# Mutating a nanobody against an archaeal TATA-box binding protein

The starting design is a nanobody (VHH) with no reliably predicted position on its target, the TATA-box binding protein (TBP) of Candidatus Micrarchaeota.

Target: MVKAKNPKKVSKSKPVAKESVKERGNSSLDNPKINIQNIVVSADLHATIDLYSLSKDVKAVDYEPEQFPGAIFRVPESKAIILFKNGKMICTGSKTEKEVKEVLDYVSKVVSKFVVSLN

Starting design: QVQLQESGGGLVQAGGSLRLSCAASGNISNLIIYGWYRQAPGKERELVAGINIGGRAFYADSVKGRFTISRDNAKNTVYLQMNSLKPEDTAVYYCAVRALIRGPGGEVYDYWGQGTQVTVSS

Predicted complex (target, then binder):
Amino acid sequence: MVKAKNPKKVSKSKPVAKESVKERGNSSLDNPKINIQNIVVSADLHATIDLYSLSKDVKAVDYEPEQFPGAIFRVPESKAIILFKNGKMICTGSKTEKEVKEVLDYVSKVVSKFVVSLN
Amino acid sequence: QVQLQESGGGLVQAGGSLRLSCAASGNISNLIIYGWYRQAPGKERELVAGINIGGRAFYADSVKGRFTISRDNAKNTVYLQMNSLKPEDTAVYYCAVRALIRGPGGEVYDYWGQGTQVTVSS
């Protein structure tokens, strides 16, 4: 049997950032001011999540599967995460990359306690 | 960087037991899930059992009631107790751990052990 050691340096859960901001040109007179108002990020935990238990144990989470198949994770400062049973999630309302990282780190740690399978 | 050291595999008769161990070392502060996978010849690697840092365990249906995953937080070691072993449990067993690695979108990254052979004879 050939030894299969596969230290994956690349995550099976690769968040996909979606950003609409264009790079500014090199002339200040020709460059419009750009303010990022909302960053939408798609991320994937590559895990199956017990959304029912999550919503019962975490007060900030709403889950009504008859209305919408995802759980809605309310986060302060007008941020929200939509989380699906298959571990896919959408993070909205962040204005900086740092905020995106912080929100996803927090939510991923909370959600990891409700993982019931790894995909 | 995380390193995993697996042990406890071997040859055992059907109905017997084995206990696998996996010790994690290195930068372990961001580990969020420990798991055991297995791969039999000609088959895809499959999850056997996992346990999160809160202690909640989960299992593949094929091993429920026979296998138990547990973790010793002080030693950063996860165990898989395998009882009532069957020939179809024969596989290379891999320890894997999931770390939360910070990136633009809060990336997760899996580290894998080298694998340990478990052979169950009829």
């Amino acid at each position: 049997m050939v030894k299969a050691k596969n230290p994956k340096k690349v995550s099976k859960s690769k968040p996909v950032a979606k950003e609409s901001v264009k790079e500014r040109g090199n002339s200040s007179l020709d460059n419009p001011k750009i303010n990022i108002q909302n960053i939408v990020v798609s991320a994937d935990l590559h895990a199956t999540i017990d959304l029912y238990s999550l919503s019962k144990d975490v007060k900030a989470v709403d889950y009504e599967p008859e209305q919408f198949p995802g759980a809605i994770f309310r986060v302060p400062e007008s941020k929200a995460i939509i989380l699906f049973k298959n571990g896919k999630m959408i993070c909205t309302g962040s204005k900086t990359e740092k905020e995106v990282k912080e929100v996803l780190d927090y939510v991923s740690k909370v959600v990891s306690k409700f993982v019931v399978s790894l995909n | 960087q995380v390193q995993l050291q697996e042990s406890g595999g071997g040859l055992v008769q059907a109905g017997g037991s084995l206990r696998l161990s996996c010790a994690a070392s290195g930068n372990i502060s961001n580990l969020i899930i420990y798991g055991w996978y297995r791969q039999a010849p000609g088959k895809e690697r499959e999850l056997v059992a996992g346990i999160n840092i809160g202690g909640r365990a989960f299992y593949a249906d094929s091993v429920k009631g026979r296998f138990t995953i547990s973790r010793d937080n002080a030693k950063n070691t996860v165990y898989l107790q395998m009882n009532s072993l069957k020939p179809e449990d024969t596989a290379v067993y891999y320890c894997a751990v999931r770390a939360l690695i910070r990136g633009p979108g809060g990336e997760v990254y899996d580290y894998w052990g080298q694998g340990t052979q478990v052979t169950v004879s009829s």

Every binding outcome here is judged from a predicted interface, so structures and outcomes alike are computed rather than measured. Numbering runs sequentially along each chain, not by an antibody scheme. Mutations are always in the binder, and target residues are marked as TBP's. Each variant is made from the working design, the best so far, and compared with it.

## The CDR2 and CDR3 loops

Computed against the starting design, T53 and A108, introduced together as I53T/V108A, are strongly positive for binding. A defined pose appears. In CDR2, T53 rests on TBP S112 and hydrogen bonds to it and to the backbone of TBP K113. In CDR3, A108 pairs backbone to backbone with TBP D44 and lies against TBP L45. Threonine's hydroxyl plausibly suits this polar spot, but either mutation could drive the gain. This becomes the working design.

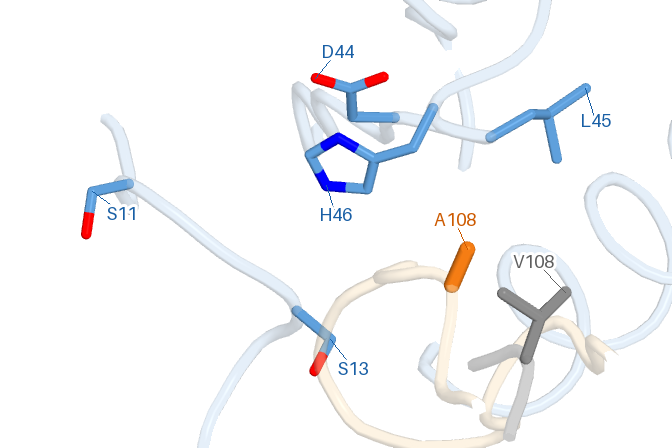
V108A near TBP D44, L45 and H46, with the old side chain gray, the new one orange and target residues blue. In every panel, a dashed line is a polar contact in that particular model; only those that persist from model to model count as bonds in the text.

What F58Q/L100Y does, basically, is sharply reduce predicted binding. F58 in CDR2 lies along TBP strand residues V116, S117 and L118, while L100 in CDR3 meets TBP L45 and L104. With both replaced, the binder has no dependable placement. These largely hydrophobic patches may be poorly served by polar glutamine, bulky tyrosine or both.

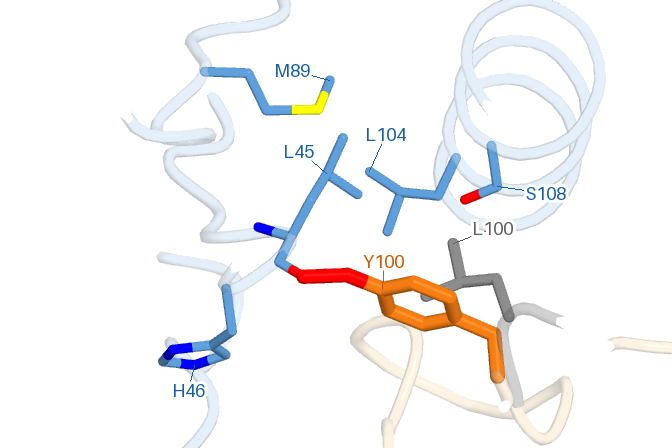
L100Y beside TBP L45, L104 and S108.

Under T53R, predicted binding to the target is worse. Arginine leans on TBP K109 and S112, and binder N52 gains contact with that serine, but threonine's hydrogen bonds to TBP S112 and K113 disappear. This single mutation suggests that close hydrogen bonding to the helix is worth more than extra reach.

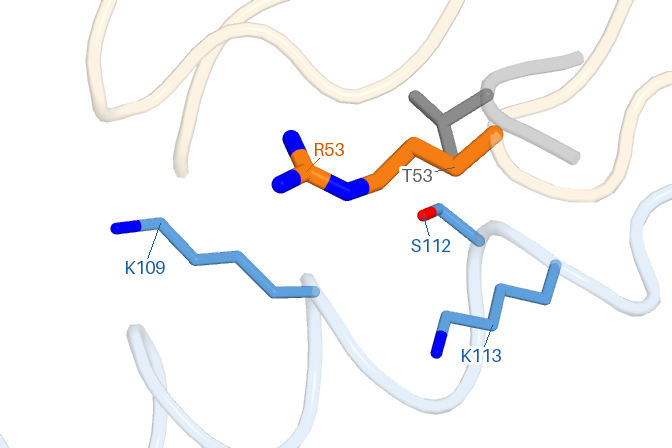
T53R beside TBP K109, S112 and K113.

Computed against the working design, N52D/G54R is strongly negative for binding. In CDR2, N52 contacts TBP K113 and hydrogen bonds to the backbone of TBP K113 and V115, while G54 only grazes that lysine. The variant loses its defined pose. Aspartate cannot donate hydrogen bonds as asparagine does, and arginine brings positive charge near the lysine; either could be responsible.

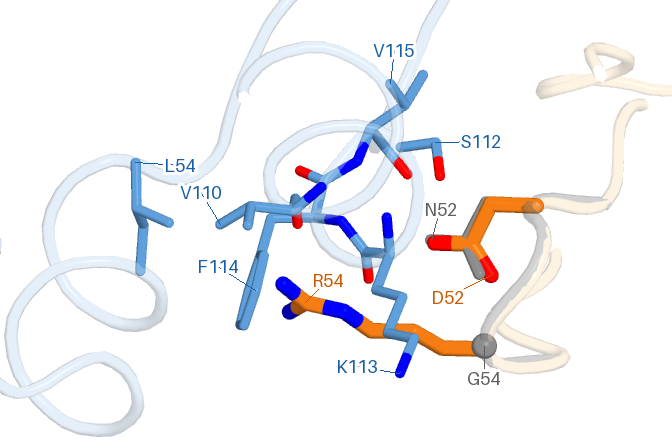
N52D/G54R laid onto the working design's pose, near TBP S112, K113 and V115.

What N52D/R56K does is cut predicted binding steeply. R56 in CDR2 forms a salt bridge with TBP D50 and lies against TBP V116, but the variant cannot be placed reliably. Lysine keeps the positive charge, so suspicion falls on the recurring N52D, although neither pairing isolates it.

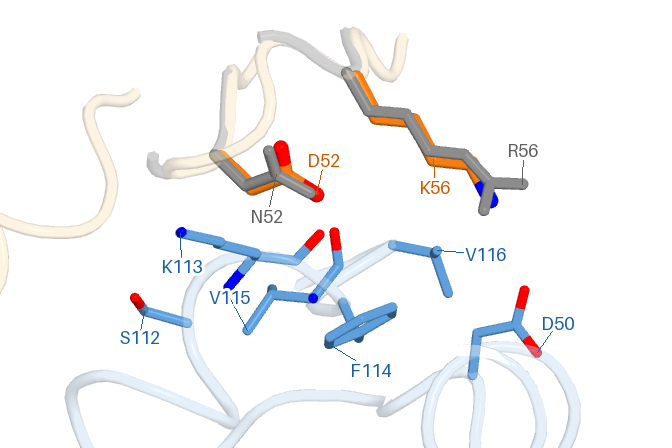
N52D/R56K laid onto the working design's pose, near TBP D50, K113, V115 and V116.

## Loop residues facing TBP's strands and helix end

Under I33L/A108P, modelled binding is worse. In CDR1, leucine meets TBP V115 and L118 just as isoleucine does. P108 contacts TBP L45 and H46 but loses the backbone hydrogen bond to TBP D44, consistent with proline having no amide hydrogen. The binder shifts, with I101 replacing L100 against TBP L45 and R98 leaving TBP L118. The broken backbone pairing is a likely cost, though I33L may contribute.

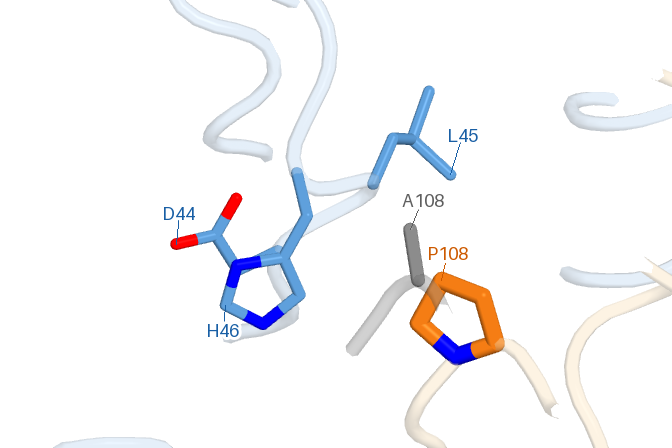
A108P beside TBP D44, L45 and H46.

Computed against the working design, G54P is strongly negative for binding. Glycine hardly reaches TBP K113, yet proline here leaves no trustworthy pose. Lost contacts do not explain this. The ring may forbid a backbone shape that CDR2 needs to present N52 and T53.

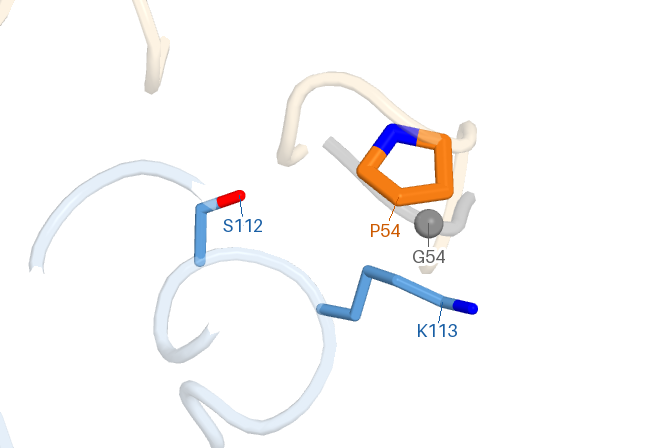
G54P beside TBP S112 and K113.

What G54D/G106N does, basically, is leave predicted binding about as it was. Both glycines make only glancing contact. D54 adds a salt bridge to TBP K113, and N106 in CDR3 meets TBP A43 and L104 and pairs with the backbone of TBP D44. However, the pose moves and CDR2's hydrogen bonds rearrange, with T53 losing its bond to TBP S112 and N52 its bond to TBP V115. Gains and losses appear to cancel, and the variant is not kept.

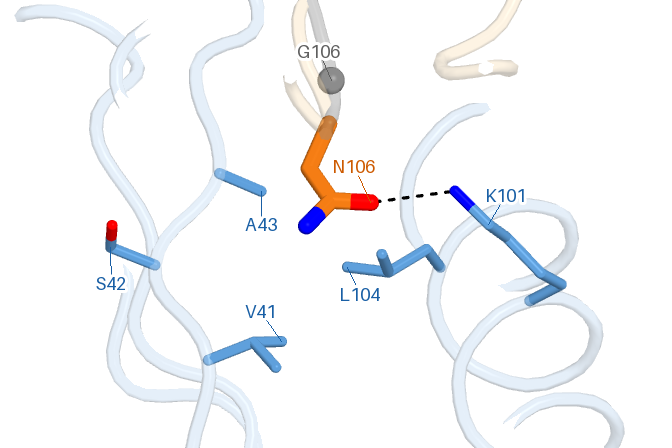
G106N near TBP V41, A43 and L104.

Under F58L/R98K, predicted binding is much worse. R98 in CDR3 hydrogen bonds to the backbone of TBP H46 and, like F58, rests on TBP L118. The variant finds no convincing pose. Both swaps are conservative, so the broad aromatic ring, the guanidinium group or both may matter beyond hydrophobicity and charge.

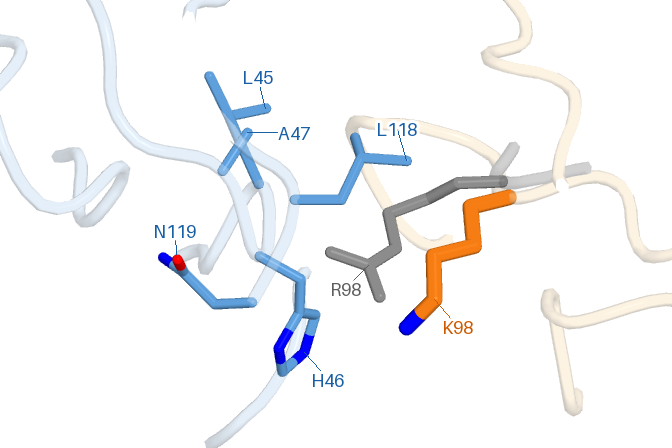
R98K near TBP H46, L118 and N119.

Computed against the working design, T53I/G106D is strongly negative for binding. The placement becomes uncertain again. Restoring isoleucine removes the hydroxyl beside TBP S112, while aspartate replaces a glycine that skims TBP D44, risking repulsion. The result fits a need for T53 without proving it.

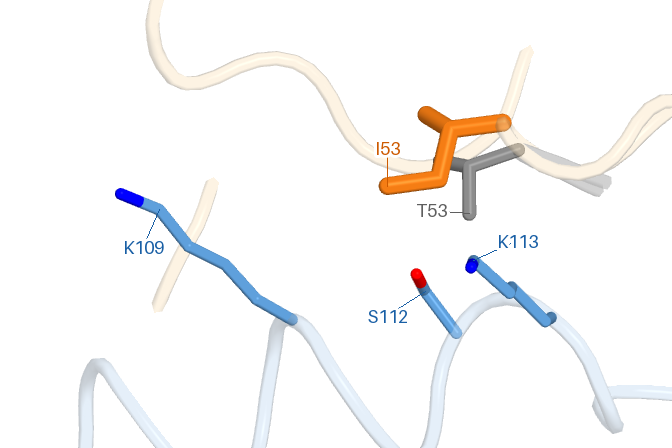
T53I beside TBP K109, S112 and K113.

What I33A does is greatly boost predicted binding. Alanine gives up isoleucine's contact with TBP V115 but keeps TBP L118, and binder R98 gains a hydrogen bond to the backbone of TBP N119. These modest changes hardly explain so large a gain; perhaps less bulk lets the surrounding loops settle. I33A joins the working design.

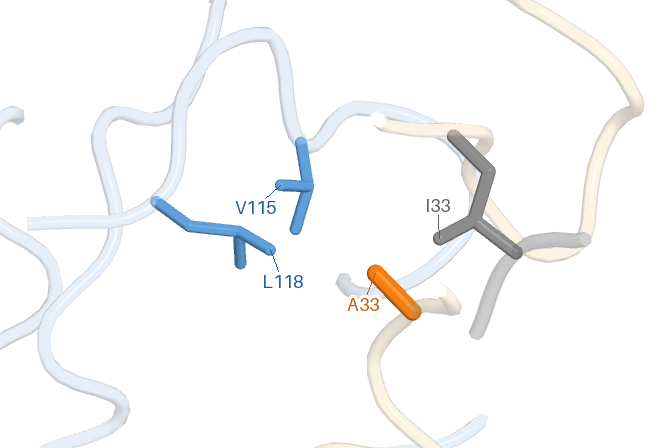
I33A beside TBP V115 and L118.

## CDR3's outer contacts and the CDR2 turn

Under G105R/Y111W, predicted binding is essentially unaffected. R105 only brushes TBP P15 and A17, as glycine does, and W111 adds TBP A4 to tyrosine's contact with TBP P7. This N-terminal stretch of the target seems to offer larger side chains little, and neither mutation is kept.

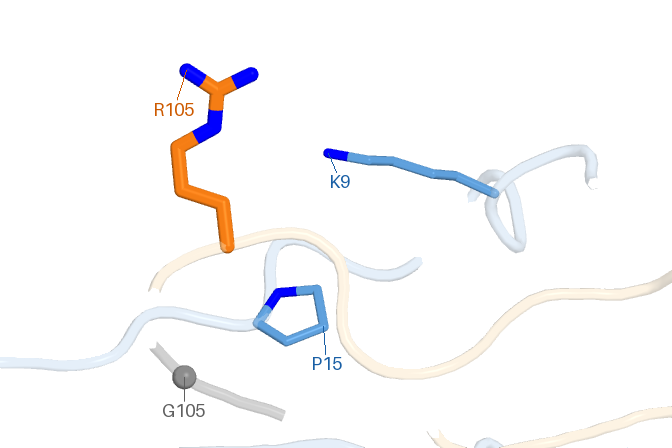
G105R near TBP K9 and P15, with the earlier binder laid onto the new pose.

Computed against the working design, N52W/T53S is strongly negative for binding. N52 and T53 together hydrogen bond to the backbone of TBP S112, K113 and V115, and without them no clear pose emerges. Serine keeps a hydroxyl, so replacing the small amide with an indole looks the harsher change, though threonine's methyl may also count.

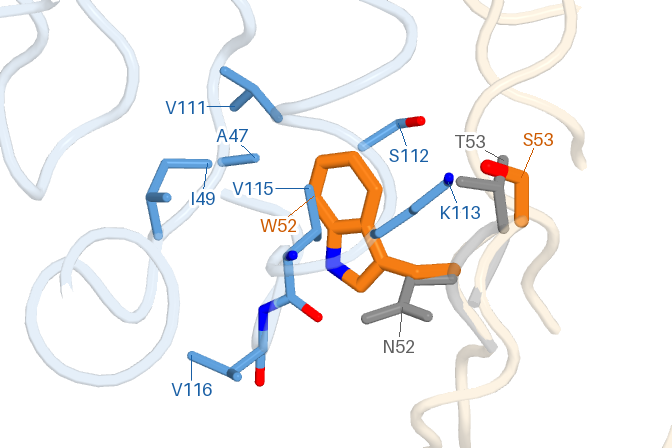
N52W/T53S laid onto the working design's pose, near TBP S112, K113 and V115.

What P104W/A108K does, basically, is leave modelled binding about where it was. W104 reaches TBP E97, whereas proline only skirts TBP A17 and V41. K108 trades contact with TBP L45 for TBP H46 and, unlike proline at that position, preserves the backbone bond to TBP D44. The backbone may therefore matter more here than the side chain. The working design stays unchanged.

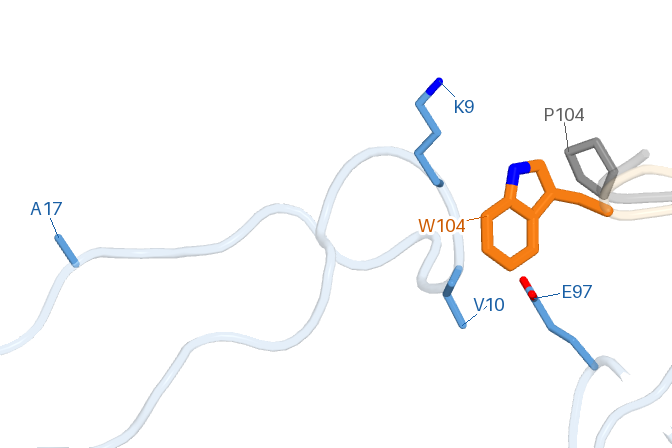
P104W near TBP A17 and E97.

Under G54P/E107N, predicted binding is much worse. E107 in CDR3 forms a salt bridge with TBP K9 and touches TBP P15; the variant removes that charge and has no reliable pose. G54P alone has a similar effect in the earlier background, so this says little about E107.

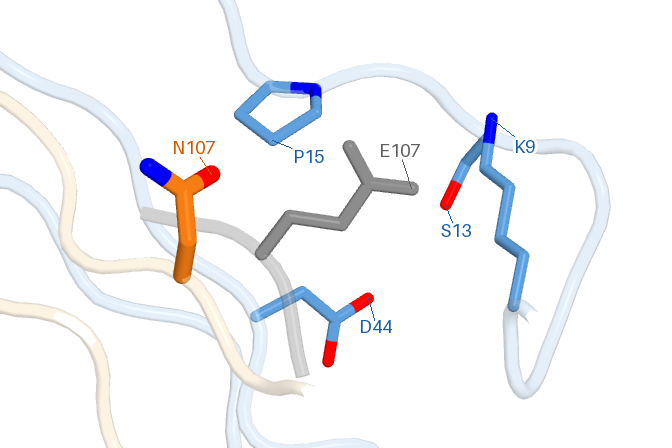
E107N laid onto the working design's pose, near TBP K9, P15 and D44.

## CDR1 and CDR3 across the helix and sheet

Computed against the working design, I32L/G106P is positive for binding. In CDR1, L32 keeps isoleucine's contact with TBP L45 and extends to TBP S108 and S112. P106 settles on TBP V41, A43 and L104, where glycine offers little, and binder R102 also gains TBP L104. Fuller nonpolar packing and a stiffer CDR3 are plausible reasons, but the contributions cannot be separated. Both mutations are carried forward.

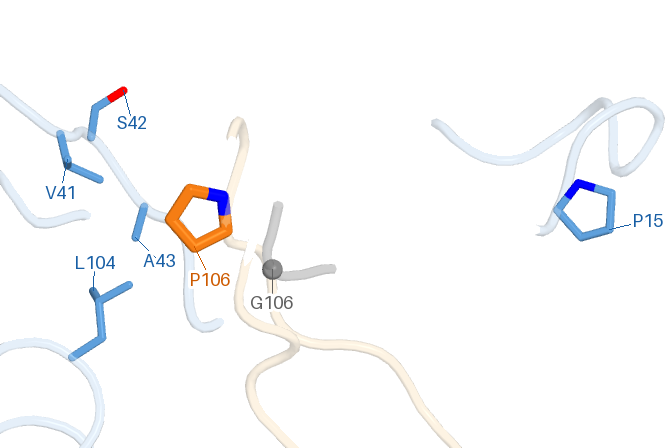
G106P beside TBP V41, A43 and L104.

What A33V/P104Q does is sharply reduce predicted binding. Valine keeps TBP L118 and regains TBP V115, but the pose shifts: binder N30 loses its hydrogen bond to TBP S108, and R102 leaves TBP L104. Neither residue at binder position 104 holds a lasting contact, so bulk at 33 is the likelier cause, in line with I33A.

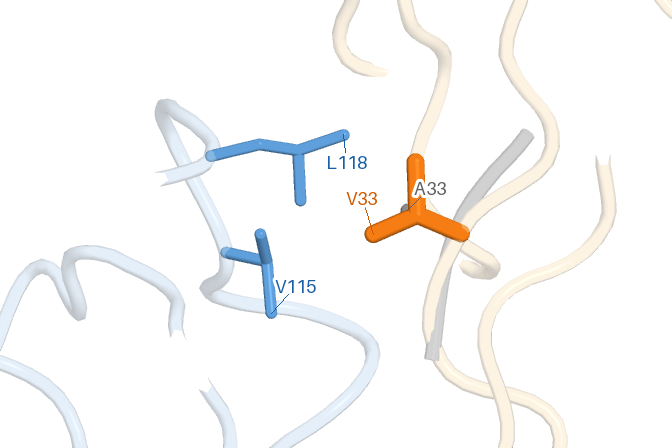
A33V beside TBP V115 and L118.

Under L32S/R98N, predicted binding is much worse. S32 retains only a faint touch on TBP S112, and N98 loses arginine's hold on TBP H46 and L118. The binder shifts, and N30 loses its hydrogen bonds to TBP D105 and S108. Both replacements seem too short to span the interface, though their separate costs are unknown.

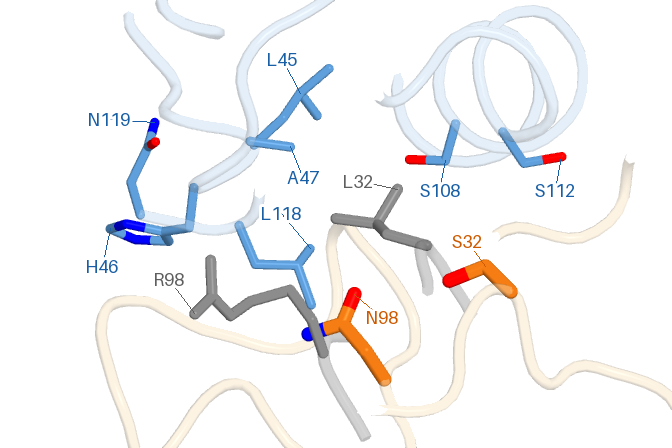
L32S/R98N near TBP L45, H46, S108, S112 and L118.

## The whole interface

The best design overall carries I32L/I33A/I53T/G106P/V108A. Its interface is confidently modelled, and its predicted binding is far better than the starting design's.

Final design: QVQLQESGGGLVQAGGSLRLSCAASGNISNLLAYGWYRQAPGKERELVAGINTGGRAFYADSVKGRFTISRDNAKNTVYLQMNSLKPEDTAVYYCAVRALIRGPGPEAYDYWGQGTQVTVSS

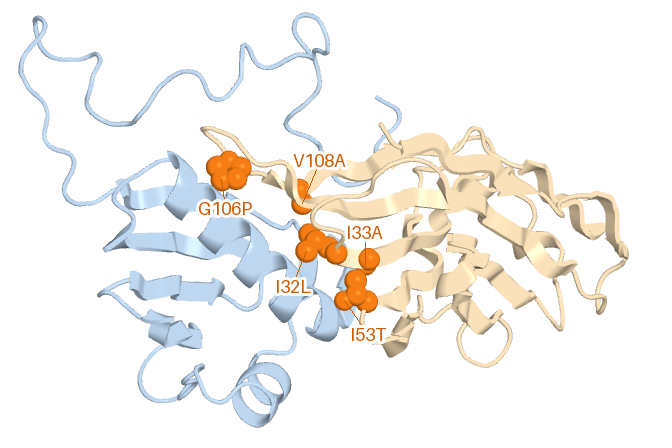
The final complex, with TBP pale blue, the binder pale orange and side chains that differ from the start as orange spheres.

The predictions favor compact hydrogen bonding residues, N52 and T53, where TBP's helix gives way to a strand at S112 to V115. Around TBP L118 they favor aromatic F58, long R98 and a small alanine at binder position 33. Nonpolar L32, L100 and P106 cover the patch around TBP A43, L45 and L104, while binder position 108 supplies a backbone able to pair with TBP D44. Salt bridges from R56 to TBP D50 and from R102 to TBP D105 complement these, though no variant isolates their value.

Single mutations argue against arginine at binder position 53, proline at 54 and isoleucine's bulk at 33. With less certainty, paired mutations argue against aspartate or tryptophan at 52, proline at 108, tyrosine at 100, and smaller side chains at 32, 58 and 98. Larger residues at binder positions 104, 105 and 111 bring no predicted gain in the combinations tried.